# Fitting a minibinder to a Rap1a helix

A tyrosine sits on a helix with one glycine just before it and another a turn beyond, a large ring beside two residues with no side chain. It marks the site on our target, a Rap1a immunity protein domain-containing protein from Rhizobium.

The target: MKKLALLAFFLVSPSVSFAMSGAELIQSNDQFAAGYVLGVTEYRIGVVFKEDTARAHIHQCVVESKVNSETLLRVTKEYLNRHPEHLSLPAFGVVMNALAEMCPQ

The starting minibinder, 93 residues long: NLQELAKELIKAMRENAEEIVSKSKNAKELYDEVEKVIEKVAGGDPESAKFLLKALEKFKELYKEVNPTAPKELLKLLGRIAGRIAEEVYEHQ

A model of the two together, with the target as the first chain:
Amino acid sequence: MKKLALLAFFLVSPSVSFAMSGAELIQSNDQFAAGYVLGVTEYRIGVVFKEDTARAHIHQCVVESKVNSETLLRVTKEYLNRHPEHLSLPAFGVVMNALAEMCPQ
Amino acid sequence: NLQELAKELIKAMRENAEEIVSKSKNAKELYDEVEKVIEKVAGGDPESAKFLLKALEKFKELYKEVNPTAPKELLKLLGRIAGRIAEEVYEHQ
Repeated sequence: MKKLALLAFFLVSPSVSFAMSGAELIQSNDQFAAGYVLGVTEYRIGVVFKEDTARAHIHQCVVESKVNSETLLRVTKEYLNRHPEHLSLPAFGVVMNALAEMCPQ
Repeated sequence: NLQELAKELIKAMRENAEEIVSKSKNAKELYDEVEKVIEKVAGGDPESAKFLLKALEKFKELYKEVNPTAPKELLKLLGRIAGRIAEEVYEHQ
């Protein structure tokens, strides 16, 4: 058995198949999509960033802007309009990239 | 908090159970599968993390079955759980 086959199992396994893409997100029902963006934002921005000083400005920016989930979805859609090459990326990563662009350092 | 979101989802699913399960045999099967996984998450089962990847796929399928008729709140909660689970699974893999 070749070492490359074992590496392919761990590195390129079909785990990507359960990740919603950016395209799938923006093509879904707006209520579902707004919820998705909110869920990603709540976990990453609201819970995890206490330990990530490089991204604390994103947390502060999102909180101070008082944006709701519908606005967060619009920000994400506009990001994908500007970056169509990212439509194939996992949606949770697209959301984080969109928030980083909205809240520059 | 994931446990609190899971309890909200179970409540919303049960309040709409008749509508969801009557849509199709596939919707009934998906409802039963999602409910079982979410009950483990809501109960704080330490083994629940290993079911999250499979549950994410099932949440997407359930969303497709309920989309046209489900209340806006249920659709948004399904999305919220999916987004929360995707981030948690990514961070722990």

Every structure and outcome here is predicted by computer, and none is measured. The binder's fourth helix lies across that tyrosine, the target's Tyr36. Each step makes substitutions in the working design, meaning the best binder so far.

## Around the target's Arg44

We begin with Glu87 to Asp, and our model suggests that it enhances recognition of the target. On helix 4, the glutamate rests against the target's Val40, Arg44 and Phe92. The shorter aspartate forms a salt bridge with Arg44, while binder Glu91 loses its own. Perhaps the shorter reach places the charge better. Asp87 is carried forward.

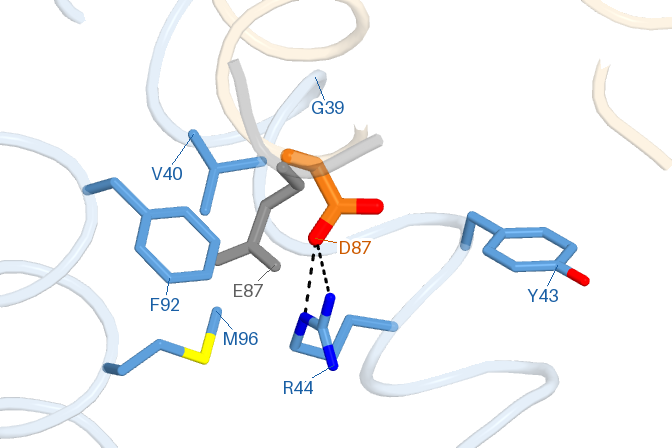
Glu87 to Asp near the target's Arg44, with the old side chain gray, the new one orange and target residues blue. Dashes in these pictures mark polar contacts in a single prediction; the discussion ignores those that don't recur across predictions.

Together, Arg84 to Asn, Ala86 to Asn and Asp87 to Arg render the binder far less potent, by prediction. Position 84 trades its salt bridge with the target's Glu42 for a hydrogen bond, and position 87 sets a positive charge against the target's Arg44. Lost charge pairing is a plausible cause, and we keep none of these.

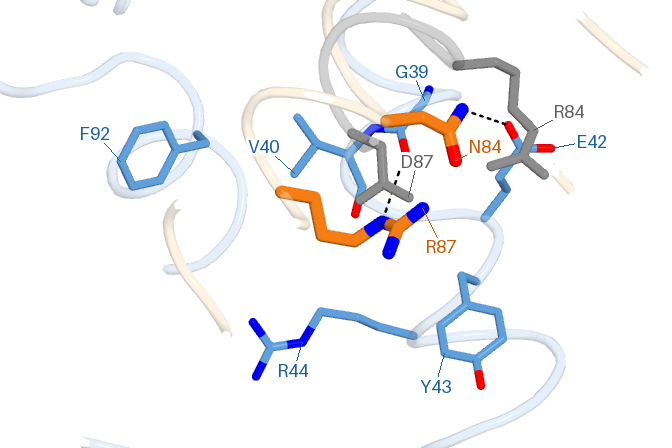
Asp87 to Arg and Arg84 to Asn near the target's Glu42 and Arg44.

## Over the target's Gly35 and Gly39

Predicted binding after Tyr63 to Phe, Gly83 to Tyr and Tyr90 to Phe: reduced. Binder Tyr83 spreads over the target's Tyr36, Gly39, Val40, Tyr43 and Phe92. But Phe63, on helix 3, lacks the hydroxyl that bonded to the backbone of the target's Asn29, and binder Gly79 and Ala82 lose contacts with Tyr36. The working design stands.

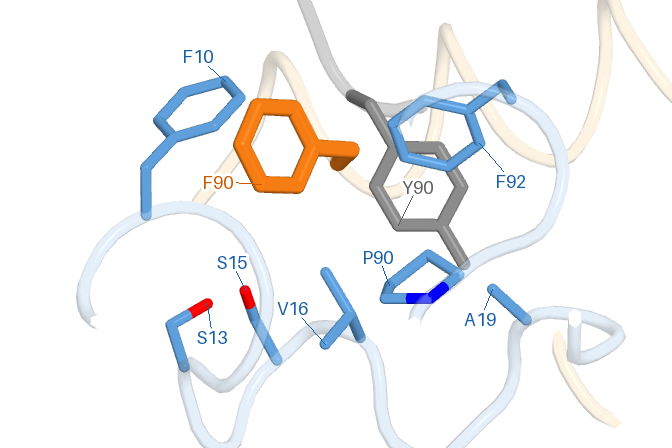
Tyr90 to Phe among the target's Phe10, Val16 and Phe92.

Now we examine Gly83 to Phe alone, and the computed result is a large loss relative to the working design. The ring covers much the same patch, but the binder shifts. Its Lys60 loses a salt bridge to the target's Glu24, and its Tyr63 loses that backbone bond, which may outweigh the added packing.

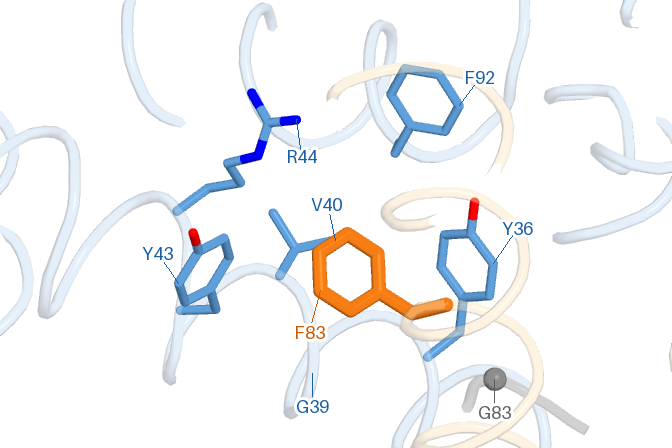
Gly83 to Phe near the target's Tyr36 and Val40, with the old binder laid onto the new pose.

The modelled effect of Glu57 to Val, Gly79 to Tyr and Gln93 to Asp is severely detrimental. No reliable bound arrangement emerges. Binder Gly79 had been close enough for a backbone hydrogen bond with the target's Tyr36, so a ring may simply not fit there.

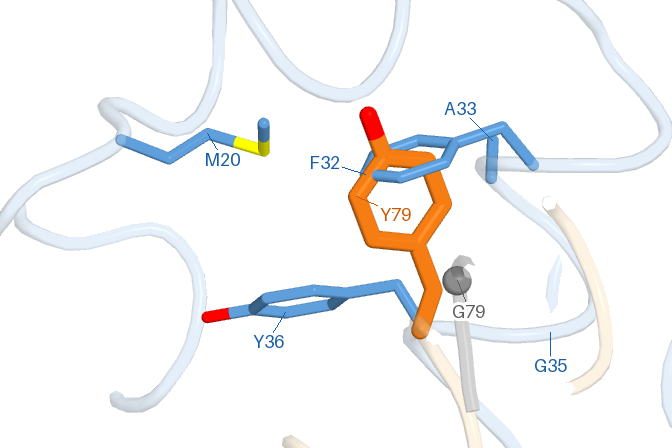
Gly79 to Tyr, laid onto the earlier pose, near the target's Gly35 and Tyr36.

What Gln3 to Glu, Glu73 to Asp and Gly83 to Phe do to predicted binding is strengthen it. Phe83 again covers the hydrophobic patch, the binder shifts, and helix 3 loses the same polar contacts. This time helix 1 joins in: Glu3 meets the target's Phe18, Ile10 its Met20, and Arg14 pairs with its Glu24. Asp73 makes no lasting contact. Since Phe83 alone fares badly, its value apparently depends on its company. All three are carried forward.

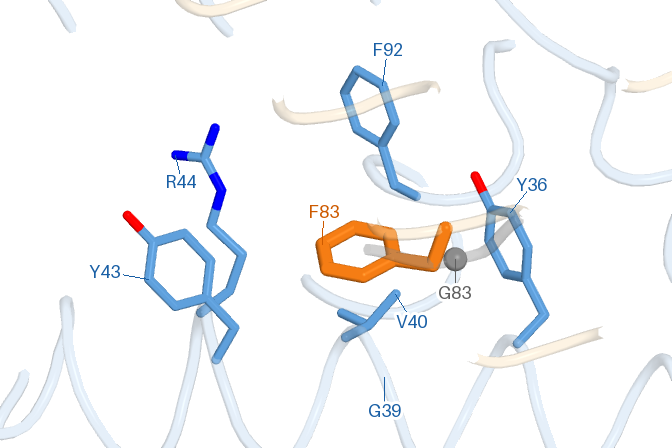
Gly83 to Phe against the target's Tyr36, Gly39, Val40 and Phe92.

Our model suggests that Arg80 to Leu does not affect recognition. The arginine has a salt bridge to the target's Glu42 and a backbone bond to its Gly35, whereas leucine only grazes that helix. The contacts don't explain this tolerance. Arg80 stays.

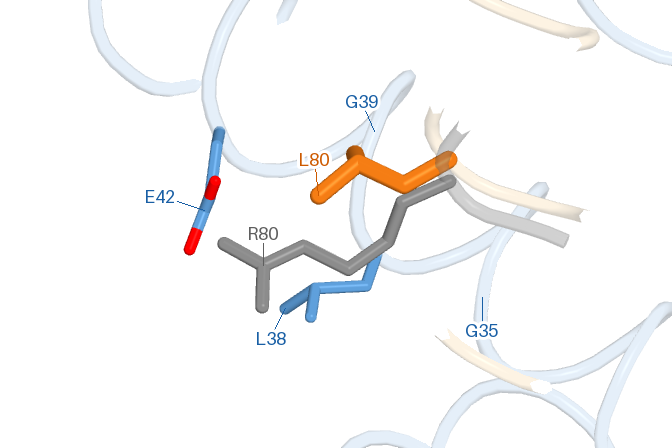
Arg80 to Leu near the target's Gly35, Leu38 and Glu42.

## The binder's first and fourth helices

Glu3 to Pro, Arg14 to Tyr and Ala86 to Pro are expected to render the binder far less potent. Positions 3 and 14 let go of the target, ending the salt bridge to its Glu24, although Pro86 reaches its Phe18. Proline cannot donate a backbone hydrogen bond, so both helices may also suffer.

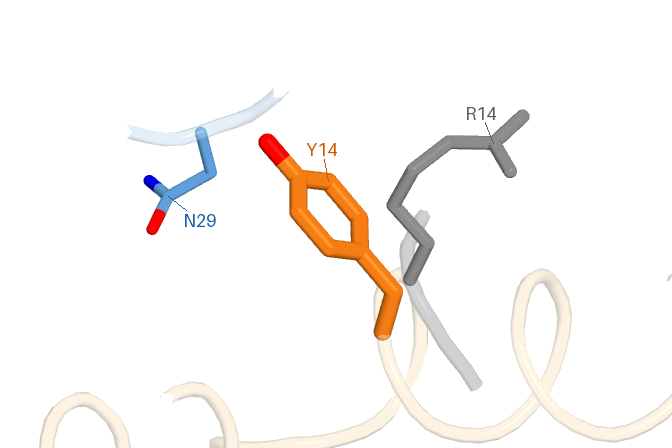
Arg14 to Tyr and the target's Asn29, with the old binder laid onto the new pose.

Computed binding after Met13 to Arg, Gly79 to Val and Tyr90 to Phe: sharply reduced. The binder cannot be placed with confidence. Crowding at position 79 is again a suspect, though so is a charge where Met13 brushed the target's Phe32.

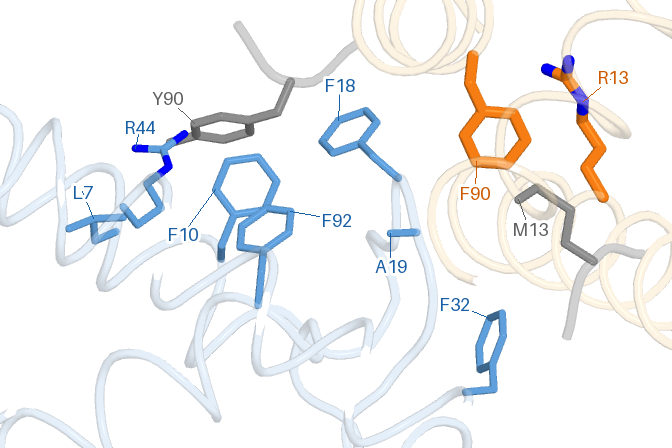
Tyr90 to Phe and Met13 to Arg, laid onto the earlier pose, with the target's Phe32 and Phe92.

We next examine Glu91 to Asp, and the prediction is a large loss against the working design. The salt bridge to the target's Arg44 survives, but the binder shifts, and helix 1 loses the target's Met20 and Glu24. Possibly a shorter acid holds that bridge only by moving the whole binder.

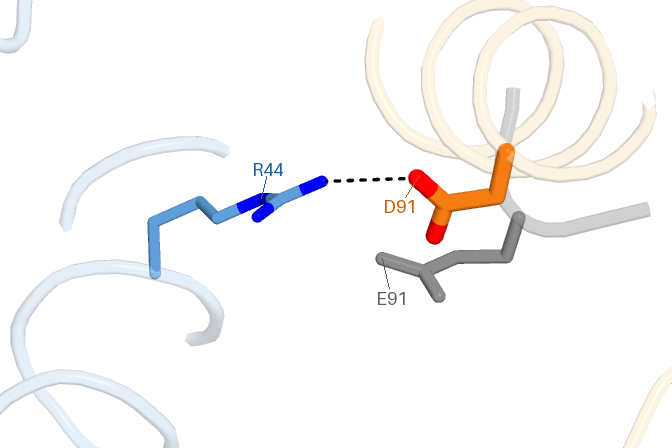
Glu91 to Asp beside the target's Arg44.

## The target's Met20 loop and neighbouring helix

The predicted effect of Ala17 to Ser, Arg84 to Phe and Ala86 to Glu is favorable. Position 17 leaves the target's Phe32, and position 84 its Tyr43. Where Ala86 hardly reached, Glu86 nestles among the target's Phe18, Ala19, Tyr36 and Phe92, hydrogen bonding to Tyr36 and the Met20 backbone. The binder shifts too, bringing Leu5 onto the target's Tyr43, Leu56 onto its Phe18 and Phe59 onto its Phe32, while Arg14 loses its salt bridge. Glu86 looks important, but this step does not isolate it. We carry all three forward.

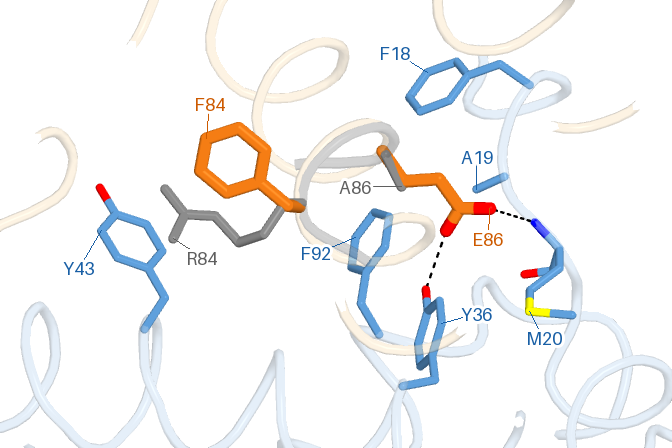
Ala86 to Glu and Arg84 to Phe with the target's Met20, Tyr36 and Tyr43.

What Lys76 to Tyr, Leu78 to Met and Gly79 to Trp do to modelled binding is weaken it greatly. There is no trustworthy complex to inspect. Tyrosine cannot replace the lysine's salt bridge to the target's Glu70, and tryptophan probably crowds the glycine's tight spot.

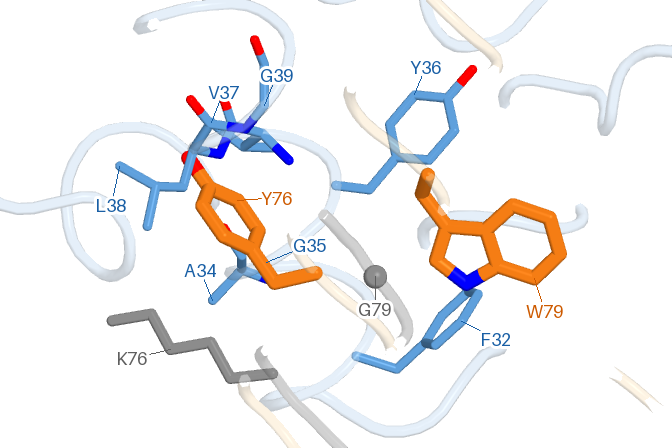
Lys76 to Tyr and Gly79 to Trp, laid onto the earlier pose, near the target's Gly35 and Tyr36.

Our model suggests that Lys76 to Ala, Arg80 to Met and Phe83 to Tyr badly hinder recognition. Tyr83 gains a hydrogen bond to the target's Arg44, but Ala76 gives up the target's Ser69 and Glu70, and Met80 its Glu42. Because leucine was tolerated at 80, suspicion leans toward the other substitutions, or toward losing both positive charges together.

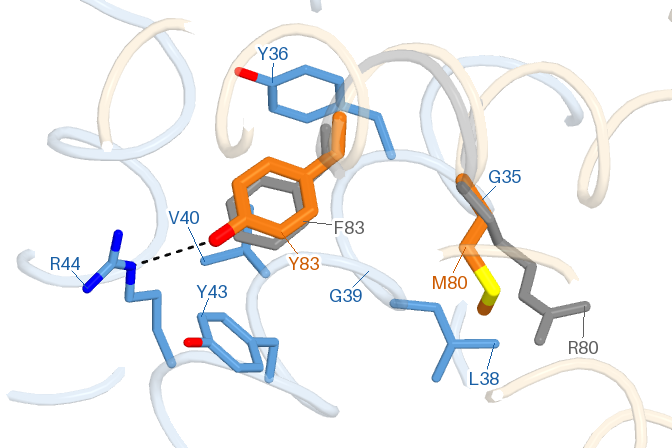
Phe83 to Tyr and Arg80 to Met near the target's Leu38 and Arg44.

Asn1 to Phe, Glu86 to Met and Tyr90 to Val render the binder far less potent in the prediction. Position 1 skims the target's Val47 either way. Met86 loses the glutamate's hydrogen bonds, and Val90 falls short of the target's Val16, Phe18 and Phe92. Either loss could matter.

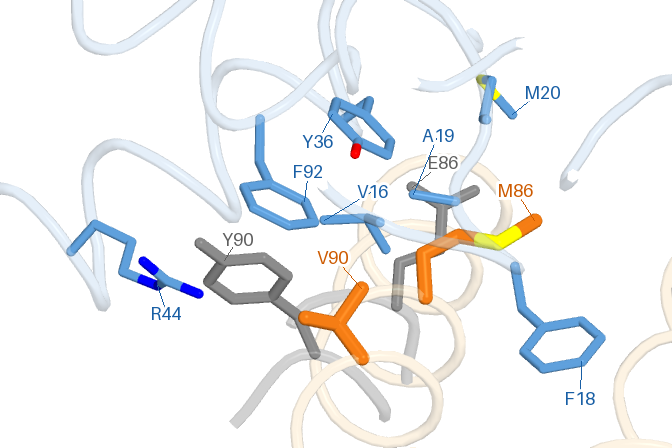
Glu86 to Met and Tyr90 to Val among the target's Val16, Phe18, Tyr36 and Phe92.

Expected binding after Glu86 to Arg alone: greatly reduced. Arginine still touches the target's Ala19 and Phe92, but the bonds to its Met20 and Tyr36 vanish. A backbone NH and a tyrosine hydroxyl can both donate hydrogen bonds, so this pocket seems to want an acceptor. Glu86 stays.

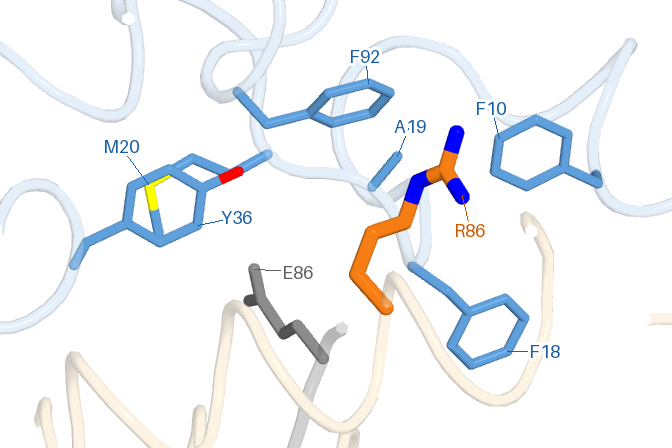
Glu86 to Arg near the target's Ala19, Met20 and Tyr36.

## The rim and the central patch

When we examine Asn1 to Ser, Ala70 to Asp and Glu88 to Gln, the computed result is rough parity with the working design. Positions 1 and 70 lie in loops and 88 on helix 4, and none of the new residues holds the target steadily. Contacts elsewhere reshuffle, with binder Glu3 and Lys7 replacing Leu56 at the target's Phe18. These substitutions are not kept.

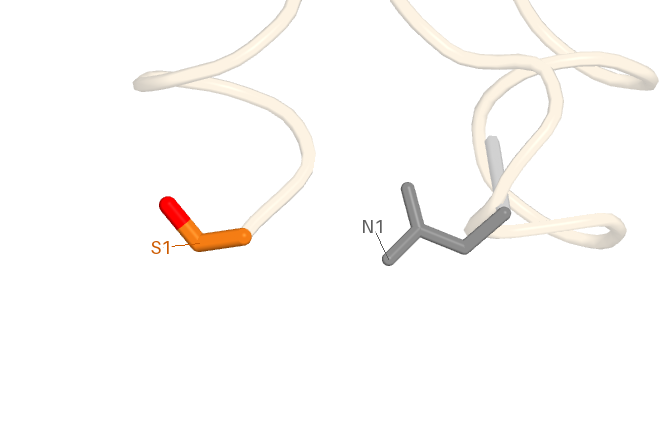
Asn1 to Ser, with the old binder laid onto the new pose and no target residue close enough to draw.

The predicted effect of Lys72 to His, Phe83 to Val and Asp87 to Ser is about neutral. Histidine, like lysine, lies against the target's Gln31. Valine keeps the target's Tyr36, Gly39 and Val40 but misses its Phe92, and serine drops the salt bridge to its Arg44. Added packing by binder Leu75, Lys76 and Arg80 may compensate. The working design is unchanged.

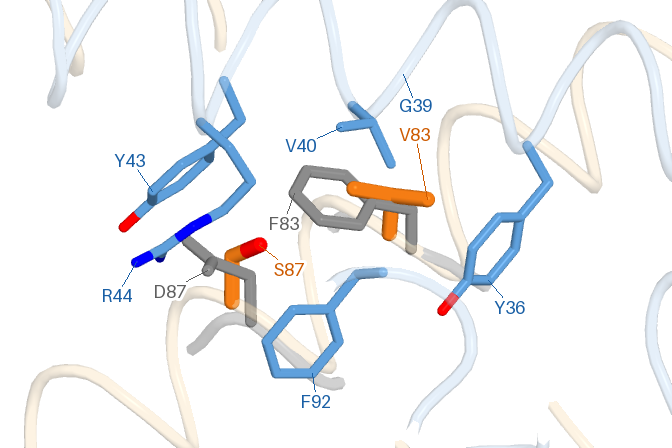
Phe83 to Val and Asp87 to Ser near the target's Val40, Tyr43 and Arg44.

## The whole interface

The best design overall comes from the step that introduces Glu86, and is predicted to bind far better than the start, with a confidently modelled interface. It carries Gln3 to Glu, Ala17 to Ser, Glu73 to Asp, Gly83 to Phe, Arg84 to Phe, Ala86 to Glu and Glu87 to Asp.

Its sequence: NLEELAKELIKAMRENSEEIVSKSKNAKELYDEVEKVIEKVAGGDPESAKFLLKALEKFKELYKEVNPTAPKDLLKLLGRIAFFIEDEVYEHQ

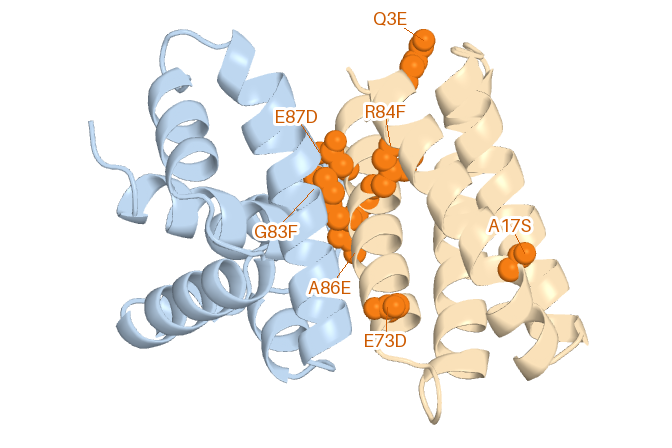
The final complex, with the target pale blue, the binder pale orange and side chains that differ from the start as orange spheres.

So what does this target want? The predictions favor an interface carried by the binder's fourth helix. They favor glutamate at 86, bonding to the target's Tyr36 and Met20 backbone, and, in the right setting, a hydrophobic residue at 83 over its Gly39. Less certainly, they favor lysine at 76 facing the target's Glu70 and a ring at 90 against its Phe92. Near the target's Arg44, length matters: aspartate is preferred to glutamate at 87, and the reverse at 91. The salt bridges from binder positions 80 and 87 appear negotiable.

The predictions argue against arginine at 86 and, from combined substitutions only, against arginine at 87, prolines within helices, and replacing Gly79 with something bulky where the two backbones meet.